# Side-chain swaps in a nanobody against a Pyrobaculum PIN domain protein

The target is a PIN domain-containing protein from Pyrobaculum.

Target sequence: MTRGVVLGILDGELADVEREIVSGRLIPYISAVNLAEVEYVLRRRAGAEAASRVVDLLTKSRVFKVVDRLELHRAAAECKCKNAVAIGDCYAIALACLLGVKAYFRREVELERVVKRNRELEDVVYFI

Starting nanobody, numbered sequentially along the chain: QVQLVESGGGLVQAGASLRLSCAASGSLSSGFVDIMGWYRQAPGKQRELVAAILIADGTTNYADSVKGRFTISRDRAKNMVYLQMNSLKPEDTAVYYCNFLRILFGLIEESWGQGTQVTVSS

Predicted starting complex, target first:
Amino acid sequence: MTRGVVLGILDGELADVEREIVSGRLIPYISAVNLAEVEYVLRRRAGAEAASRVVDLLTKSRVFKVVDRLELHRAAAECKCKNAVAIGDCYAIALACLLGVKAYFRREVELERVVKRNRELEDVVYFI
Amino acid sequence: QVQLVESGGGLVQAGASLRLSCAASGSLSSGFVDIMGWYRQAPGKQRELVAAILIADGTTNYADSVKGRFTISRDRAKNMVYLQMNSLKPEDTAVYYCNFLRILFGLIEESWGQGTQVTVSS
Repeated sequence: MTRGVVLGILDGELADVEREIVSGRLIPYISAVNLAEVEYVLRRRAGAEAASRVVDLLTKSRVFKVVDRLELHRAAAECKCKNAVAIGDCYAIALACLLGVKAYFRREVELERVVKRNRELEDVVYFI
Repeated sequence: QVQLVESGGGLVQAGASLRLSCAASGSLSSGFVDIMGWYRQAPGKQRELVAAILIADGTTNYADSVKGRFTISRDRAKNMVYLQMNSLKPEDTAVYYCNFLRILFGLIEESWGQGTQVTVSS
């Protein structure tokens, strides 16, 4: 059984998520904006060449699917206007809504408070 | 969550050397993009990157201010990362923090050590 999932930023134990993806039980999706955030973090930590190489390897692996659609940008903007949520998190949430799947996030006090106040977000956001 | 323990700080004279160590709990997995490194923070200043190393292939990245003087290395078998600091200057005085960053398919996990003081007297 394969299920779609949108991955946000996760703090904590990634081993369970990795196991589910490797087994094929979860198929990870990422917005092009969130992939740019991954590259930005890598560039700051490992330098530009290493970051490009790592991102290329991740995208070539076909383990996850990159999404960049015009309707996603509108949905992310609407999420940002309605909620005190960072724009990158809005892209993960908007993508999950468009695909009919969950957006997976680490437990984080500020995001949890926002999600608890908004029933639309409660239907989409899953904390790991 | 990966836990980090630093050691090796202390008080030294300008021109001396120190070696910092950082022990990571848990596995440094080959299936993840794992980066370890060192940041430092002097009083009244922002925390800044000193050096980082990609665990899988050993690729390093250094701040310009330490190139040629500091060397980062790793021991994957022991889950250790080291910072060899040579030709120390008073400007290197700071609290040094070990950092761990893991990236899995757009998911980011980050951990910090408690810090170790390095003081370089003139």

Every structure here is a computed model, and every binding outcome is a prediction rather than a measurement.

## L101K and L107E

Predicted affinity falls sharply with these two CDR3 swaps. In the starting binder, Leu101 rests against target Val41 and Arg45, and Leu107 against target Leu7, Gly8 and Leu14. The variant has no reliable pose. Adding charge at these largely nonpolar contacts is probably costly, though either swap could be responsible.

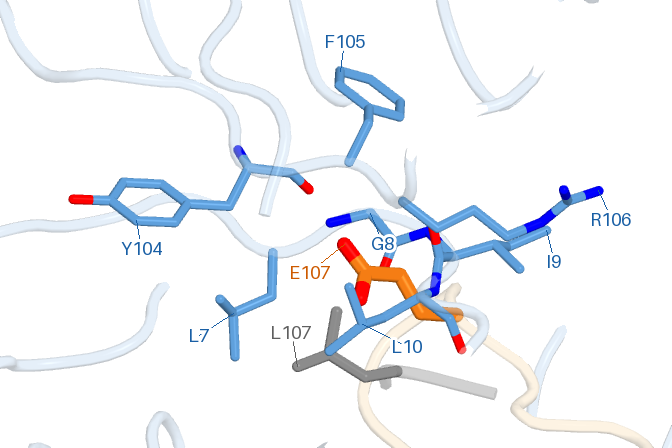
L107E overlaid on the earlier pose near target Leu7, Gly8 and Arg106, with the old side chain gray, the new one orange and target residues blue. Here and below, any dashes link polar atoms that lie close in one sampled model; the description keeps to bonds found in a majority of the models.

## L101F

This variant is inferior to the starting design by the score, and its placement is uncertain. Phenylalanine keeps position 101 hydrophobic, but its broad ring may fit less well than leucine beside target Val41 and Arg45.

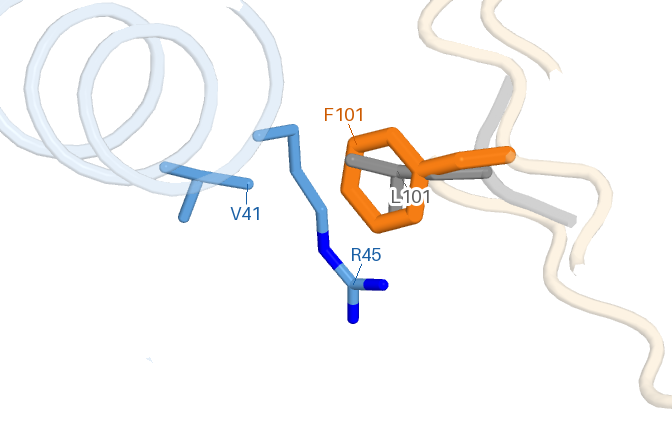
L101F beside target Val41 and Arg45.

## L101K

On its own, L101K sends predicted affinity steeply down and leaves no dependable pose. Lysine would put a positive charge next to target Arg45, a plausible source of repulsion. This swap is enough to account for the earlier double variant's loss, so the effect of L107E remains unknown.

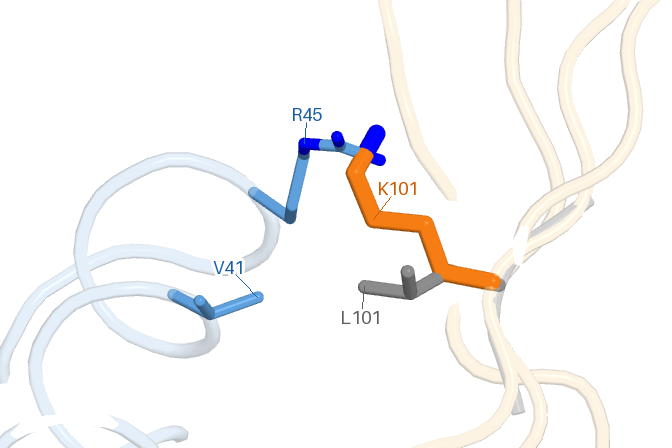
L101K overlaid on the earlier pose, with target Val41 and Arg45.

## L107Y

By the score, L107Y is far inferior. The binder no longer settles convincingly on the target, perhaps because a bulky ring with a hydroxyl cannot take leucine's place against target Leu7, Gly8 and Leu14.

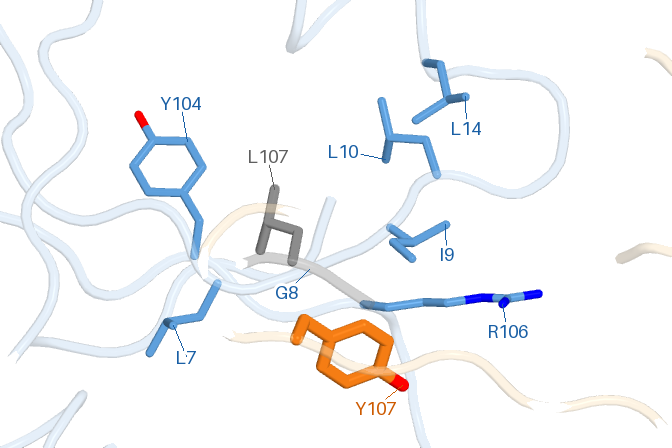
L107Y near target Leu7, Gly8 and Leu14.

## L104F and E109D

Predicted affinity rises with this CDR3 pair, and the variant becomes the incumbent. Where binder Leu104 touched target Leu14, Phe104 also reaches Val17, Glu18 and Ile21. The shorter Asp109 trades glutamate's contact with Leu14 for a salt bridge to target Arg106. Wider packing and charge pairing could both help, and this variant cannot separate them.

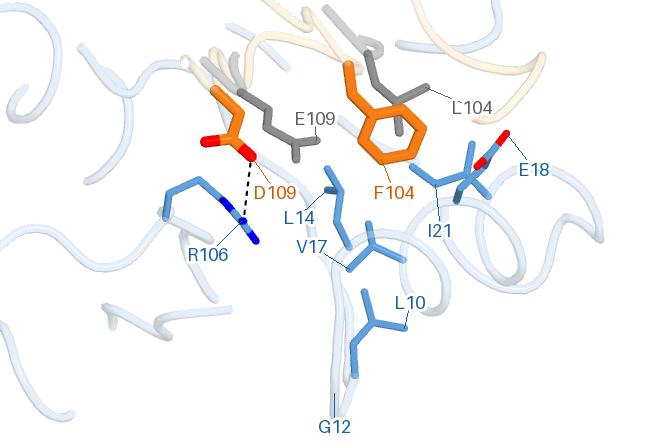
L104F and E109D with target Leu14, Val17, Glu18, Ile21 and Arg106.

## I108F

The I108F variant is superior by the score and takes over as incumbent. Ile108, in the binder's CDR3, lay against target Met1 and Val41, whereas phenylalanine meets Arg3, Val38 and Val41. The larger ring seems to cover the hydrophobic patch formed by the helical valines more fully.

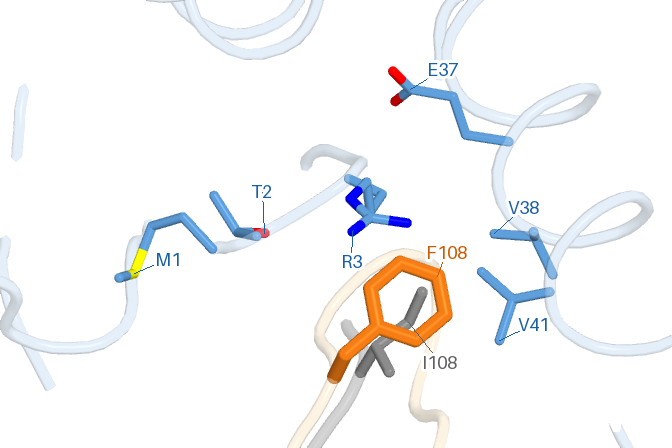
I108F among target Met1, Arg3, Val38 and Val41.

## S30N

Predicted affinity is essentially unchanged by this CDR1 swap, so the incumbent stays. Binder Ser30 had no consistent contact, and asparagine only grazes target Glu18, while binder Val33 loses touch with target Val54. The position appears peripheral.

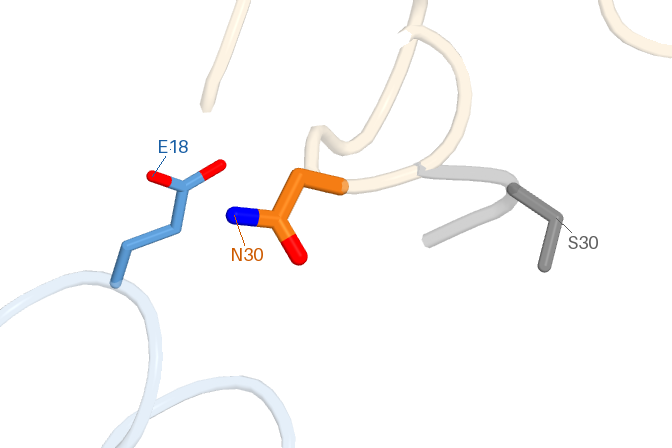
S30N near target Glu18, with the old binder overlaid on the new pose.

## G106R

G106R brings a large fall in predicted affinity. Gly106, in the binder's CDR3, made a backbone hydrogen bond with the backbone of target Gly4. Arginine instead forms salt bridges with target Glu37 and Asp89 and lies against Gly8, Ile9 and Asn34.

The pose shifts, however. Binder Phe105 gains target Leu7, but binder Ile35 and Asn61 lose their respective packing and backbone hydrogen bond with target Arg45, and binder Leu54 leaves target Ala46. The new charge pairs apparently cannot repay that disruption.

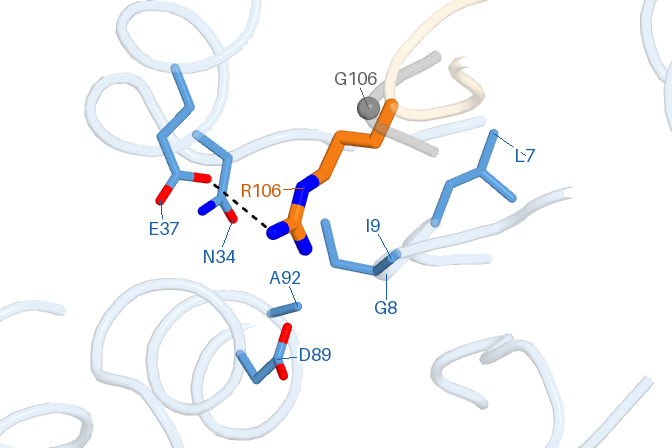
G106R with target Gly8, Ile9, Asn34, Glu37 and Asp89.

## F105V

With F105V, predicted affinity rises, making this the new incumbent. The binder's CDR3 phenylalanine touched target Val6, Ile21, Pro28, Val63 and Phe64. Valine keeps Pro28 and Phe64 and picks up the strand residues Val5 and Ile30, while binder Leu107 gains a contact with the target's own Phe105. A compact hydrophobe may let the loop sit more snugly against the strands.

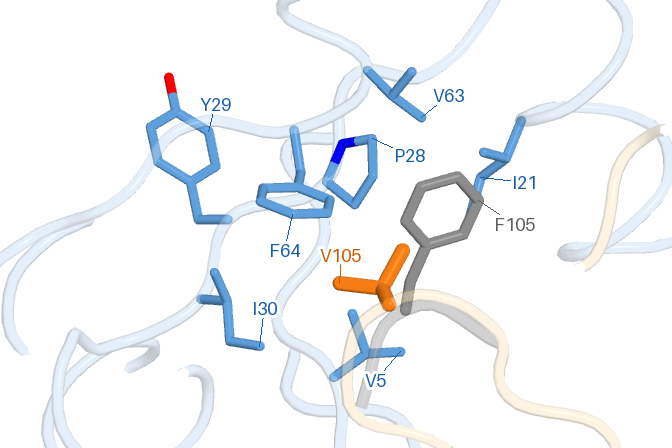
F105V among target Val5, Ile21, Pro28, Ile30, Val63 and Phe64.

## L54Y and D57Q

This CDR2 variant is markedly inferior by the score and has no trustworthy pose. In the incumbent, Leu54 sits on target Ala46 and Asp57 forms a salt bridge with target Arg53. Tyrosine may crowd the first contact and neutral glutamine cannot keep the charge pair, but their shares of the loss are unknown.

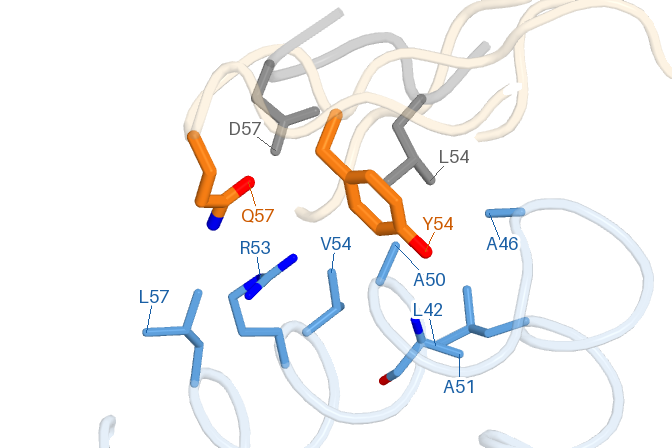
L54Y and D57Q near target Ala46, Ala50 and Arg53.

## T59M and F104L

The score puts this variant about level with the incumbent, which is retained. In CDR2, Met59 exchanges threonine's hydrogen bond to target Arg53 for packing against Glu49, Ala50 and Arg53. Binder Leu104 keeps phenylalanine's contacts with target Glu18 and Ile21 and adds Val22.

Elsewhere, binder Gly106 regains its backbone bond to target Gly4, and framework Tyr39 stops packing against target Arg45. Both swaps may be neutral, or their effects may cancel.

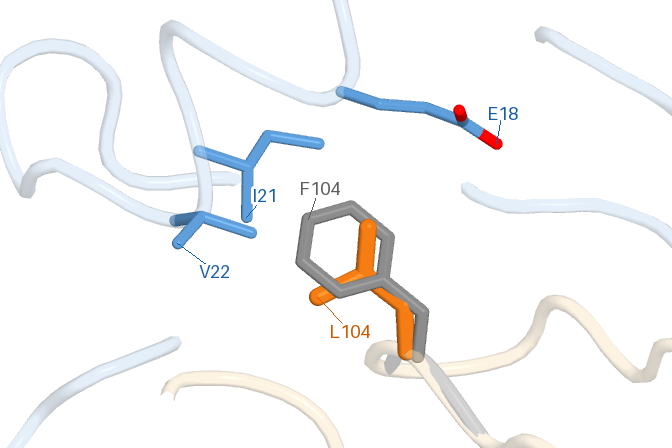
F104L beside target Glu18, Ile21 and Val22.

## F108Q

Predicted affinity falls a long way with F108Q. The incumbent's Phe108 lies across target Met1, Thr2, Val38 and Val41, but with glutamine no clear pose emerges. A polar amide is probably a poor cover for this mostly nonpolar surface.

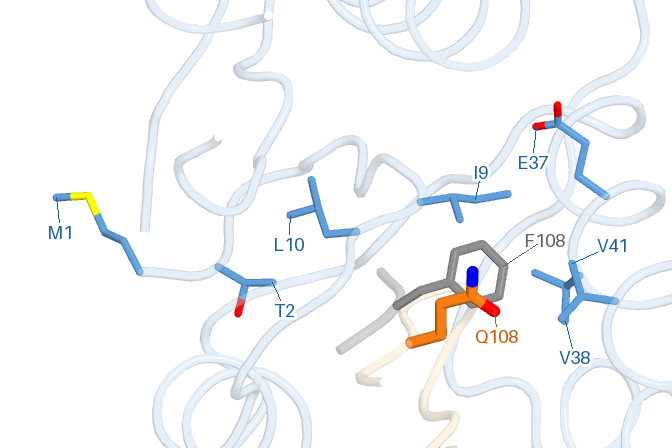
F108Q near target Met1, Thr2, Val38 and Val41.

## I103L and F108Y

Together, these CDR3 swaps are far inferior by the score. Binder Ile103 nestles against target Val38 and Leu42, and Phe108 shares Val38 with it. Moving a branch point and adding a hydroxyl look conservative, yet the modeled pose becomes unreliable. The fit here may be tight, although neither swap can be singled out.

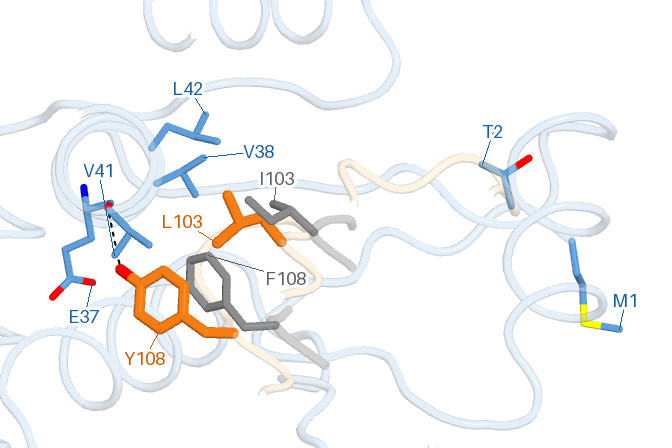
I103L and F108Y with target Val38, Val41 and Leu42.

## D109S

Predicted affinity falls with D109S. Binder Asp109 packs against target Arg106 and forms a salt bridge with it, despite the like charge of target Glu18 nearby. Serine makes no lasting contact. Binder Leu107 also loses target Arg106, and binder Phe108 loses target Thr2, suggesting that the salt bridge helps hold this stretch of CDR3 in place.

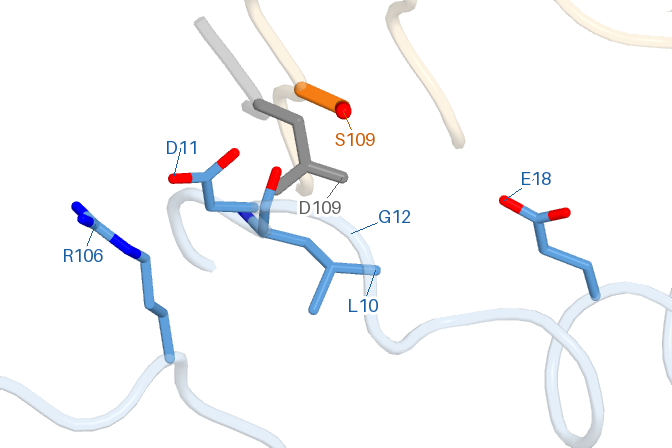
D109S near target Glu18 and Arg106.

## L101A

L101A is heavily inferior by the score, with no well-defined pose. The incumbent's Leu101 leans on target Arg45, and alanine's methyl group is probably too short to preserve that packing.

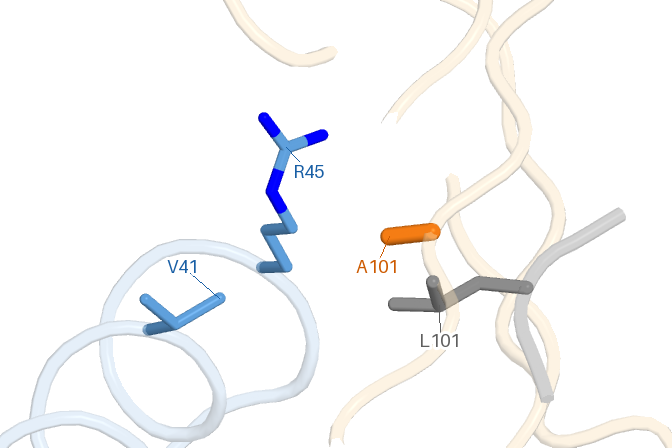
L101A beside target Val41 and Arg45.

## L107Y on the updated CDR3

In this background, L107Y cuts predicted affinity sharply. Binder Leu107 now contacts target Gly4, Val5, Phe105 and Arg106, whereas tyrosine merely brushes Glu18. Binder Phe32 gains target Ile21, but binder Val105 loses target Val5 and Ile30, and binder Phe108 loses target Thr2. The ring seems unable to occupy leucine's site, unsettling its neighbors.

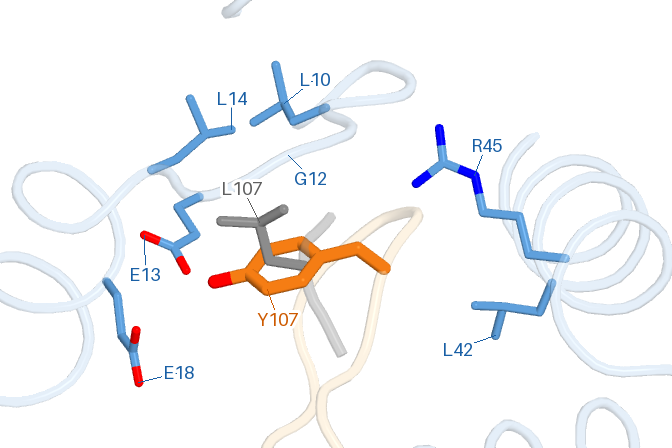
L107Y with target Leu14 and Glu18, the old binder overlaid on the new pose.

## L101N

A steep fall in predicted affinity follows L101N, and the pose is again uncertain. Asparagine is close to leucine in shape but polar, so it likely packs poorly along target Arg45. Alongside the lysine, alanine and phenylalanine variants, this suggests that binder position 101 needs both hydrophobicity and a suitable size.

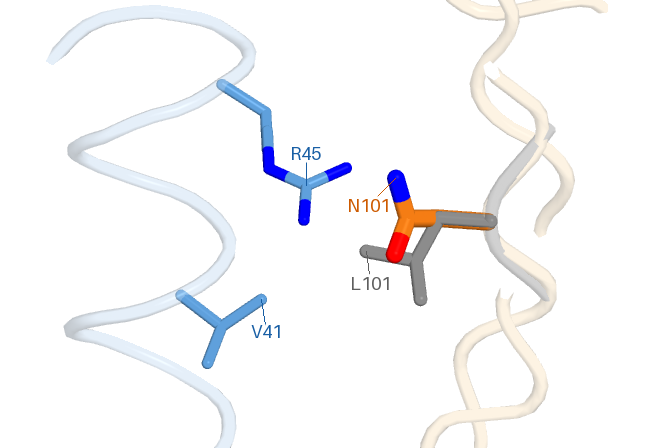
L101N overlaid on the earlier pose, with target Val41 and Arg45.

## The resulting design

The best design carries L104F, F105V, I108F and E109D, all in CDR3. Its predicted affinity is far above that of the start, and its modeled interface is moderately confident.

Final sequence: QVQLVESGGGLVQAGASLRLSCAASGSLSSGFVDIMGWYRQAPGKQRELVAAILIADGTTNYADSVKGRFTISRDRAKNMVYLQMNSLKPEDTAVYYCNFLRIFVGLFDESWGQGTQVTVSS

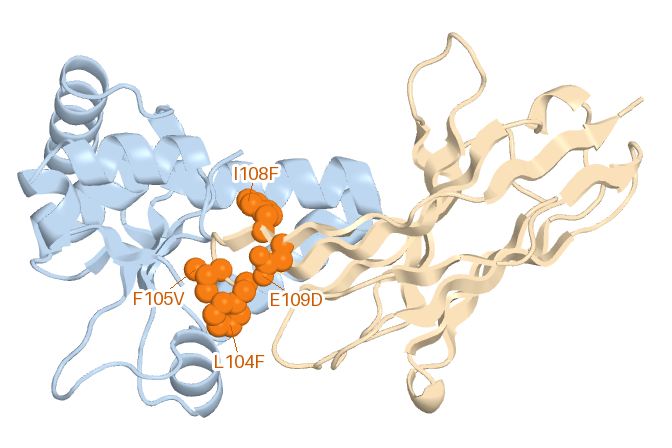
The final complex, with the target pale blue, the binder pale orange and the side chains changed from the start as orange spheres.

## What this target wants

The predictions favor a hydrophobic CDR3 with side chains sized to each site. That means Leu101 against target Arg45, compact Val105 against target Val5, Pro28, Ile30 and Phe64, Leu107 by the target's strands, and Phe108 over target Val38 and Val41. Binder Ile103 packs beside that ring, though it was never changed alone. At binder position 104, phenylalanine and leucine both reach target Ile21, with no clear preference established.

Target arginines anchor the modeled polar contacts. Arg106 pairs with binder Asp109, Arg53 with binder Asp57 and Thr59, and Arg45 with binder Tyr39, Asn61, Asn99 and Glu110. Of these binder residues, only Asp109 has support from a single swap.

On the binder, the predictions argue against polar, charged, tiny or aromatic replacements at 101, tyrosine at 107, glutamine at 108 and removing the charge at 109. They also favor keeping Gly106 over an arginine whose new salt bridges come with a shifted pose.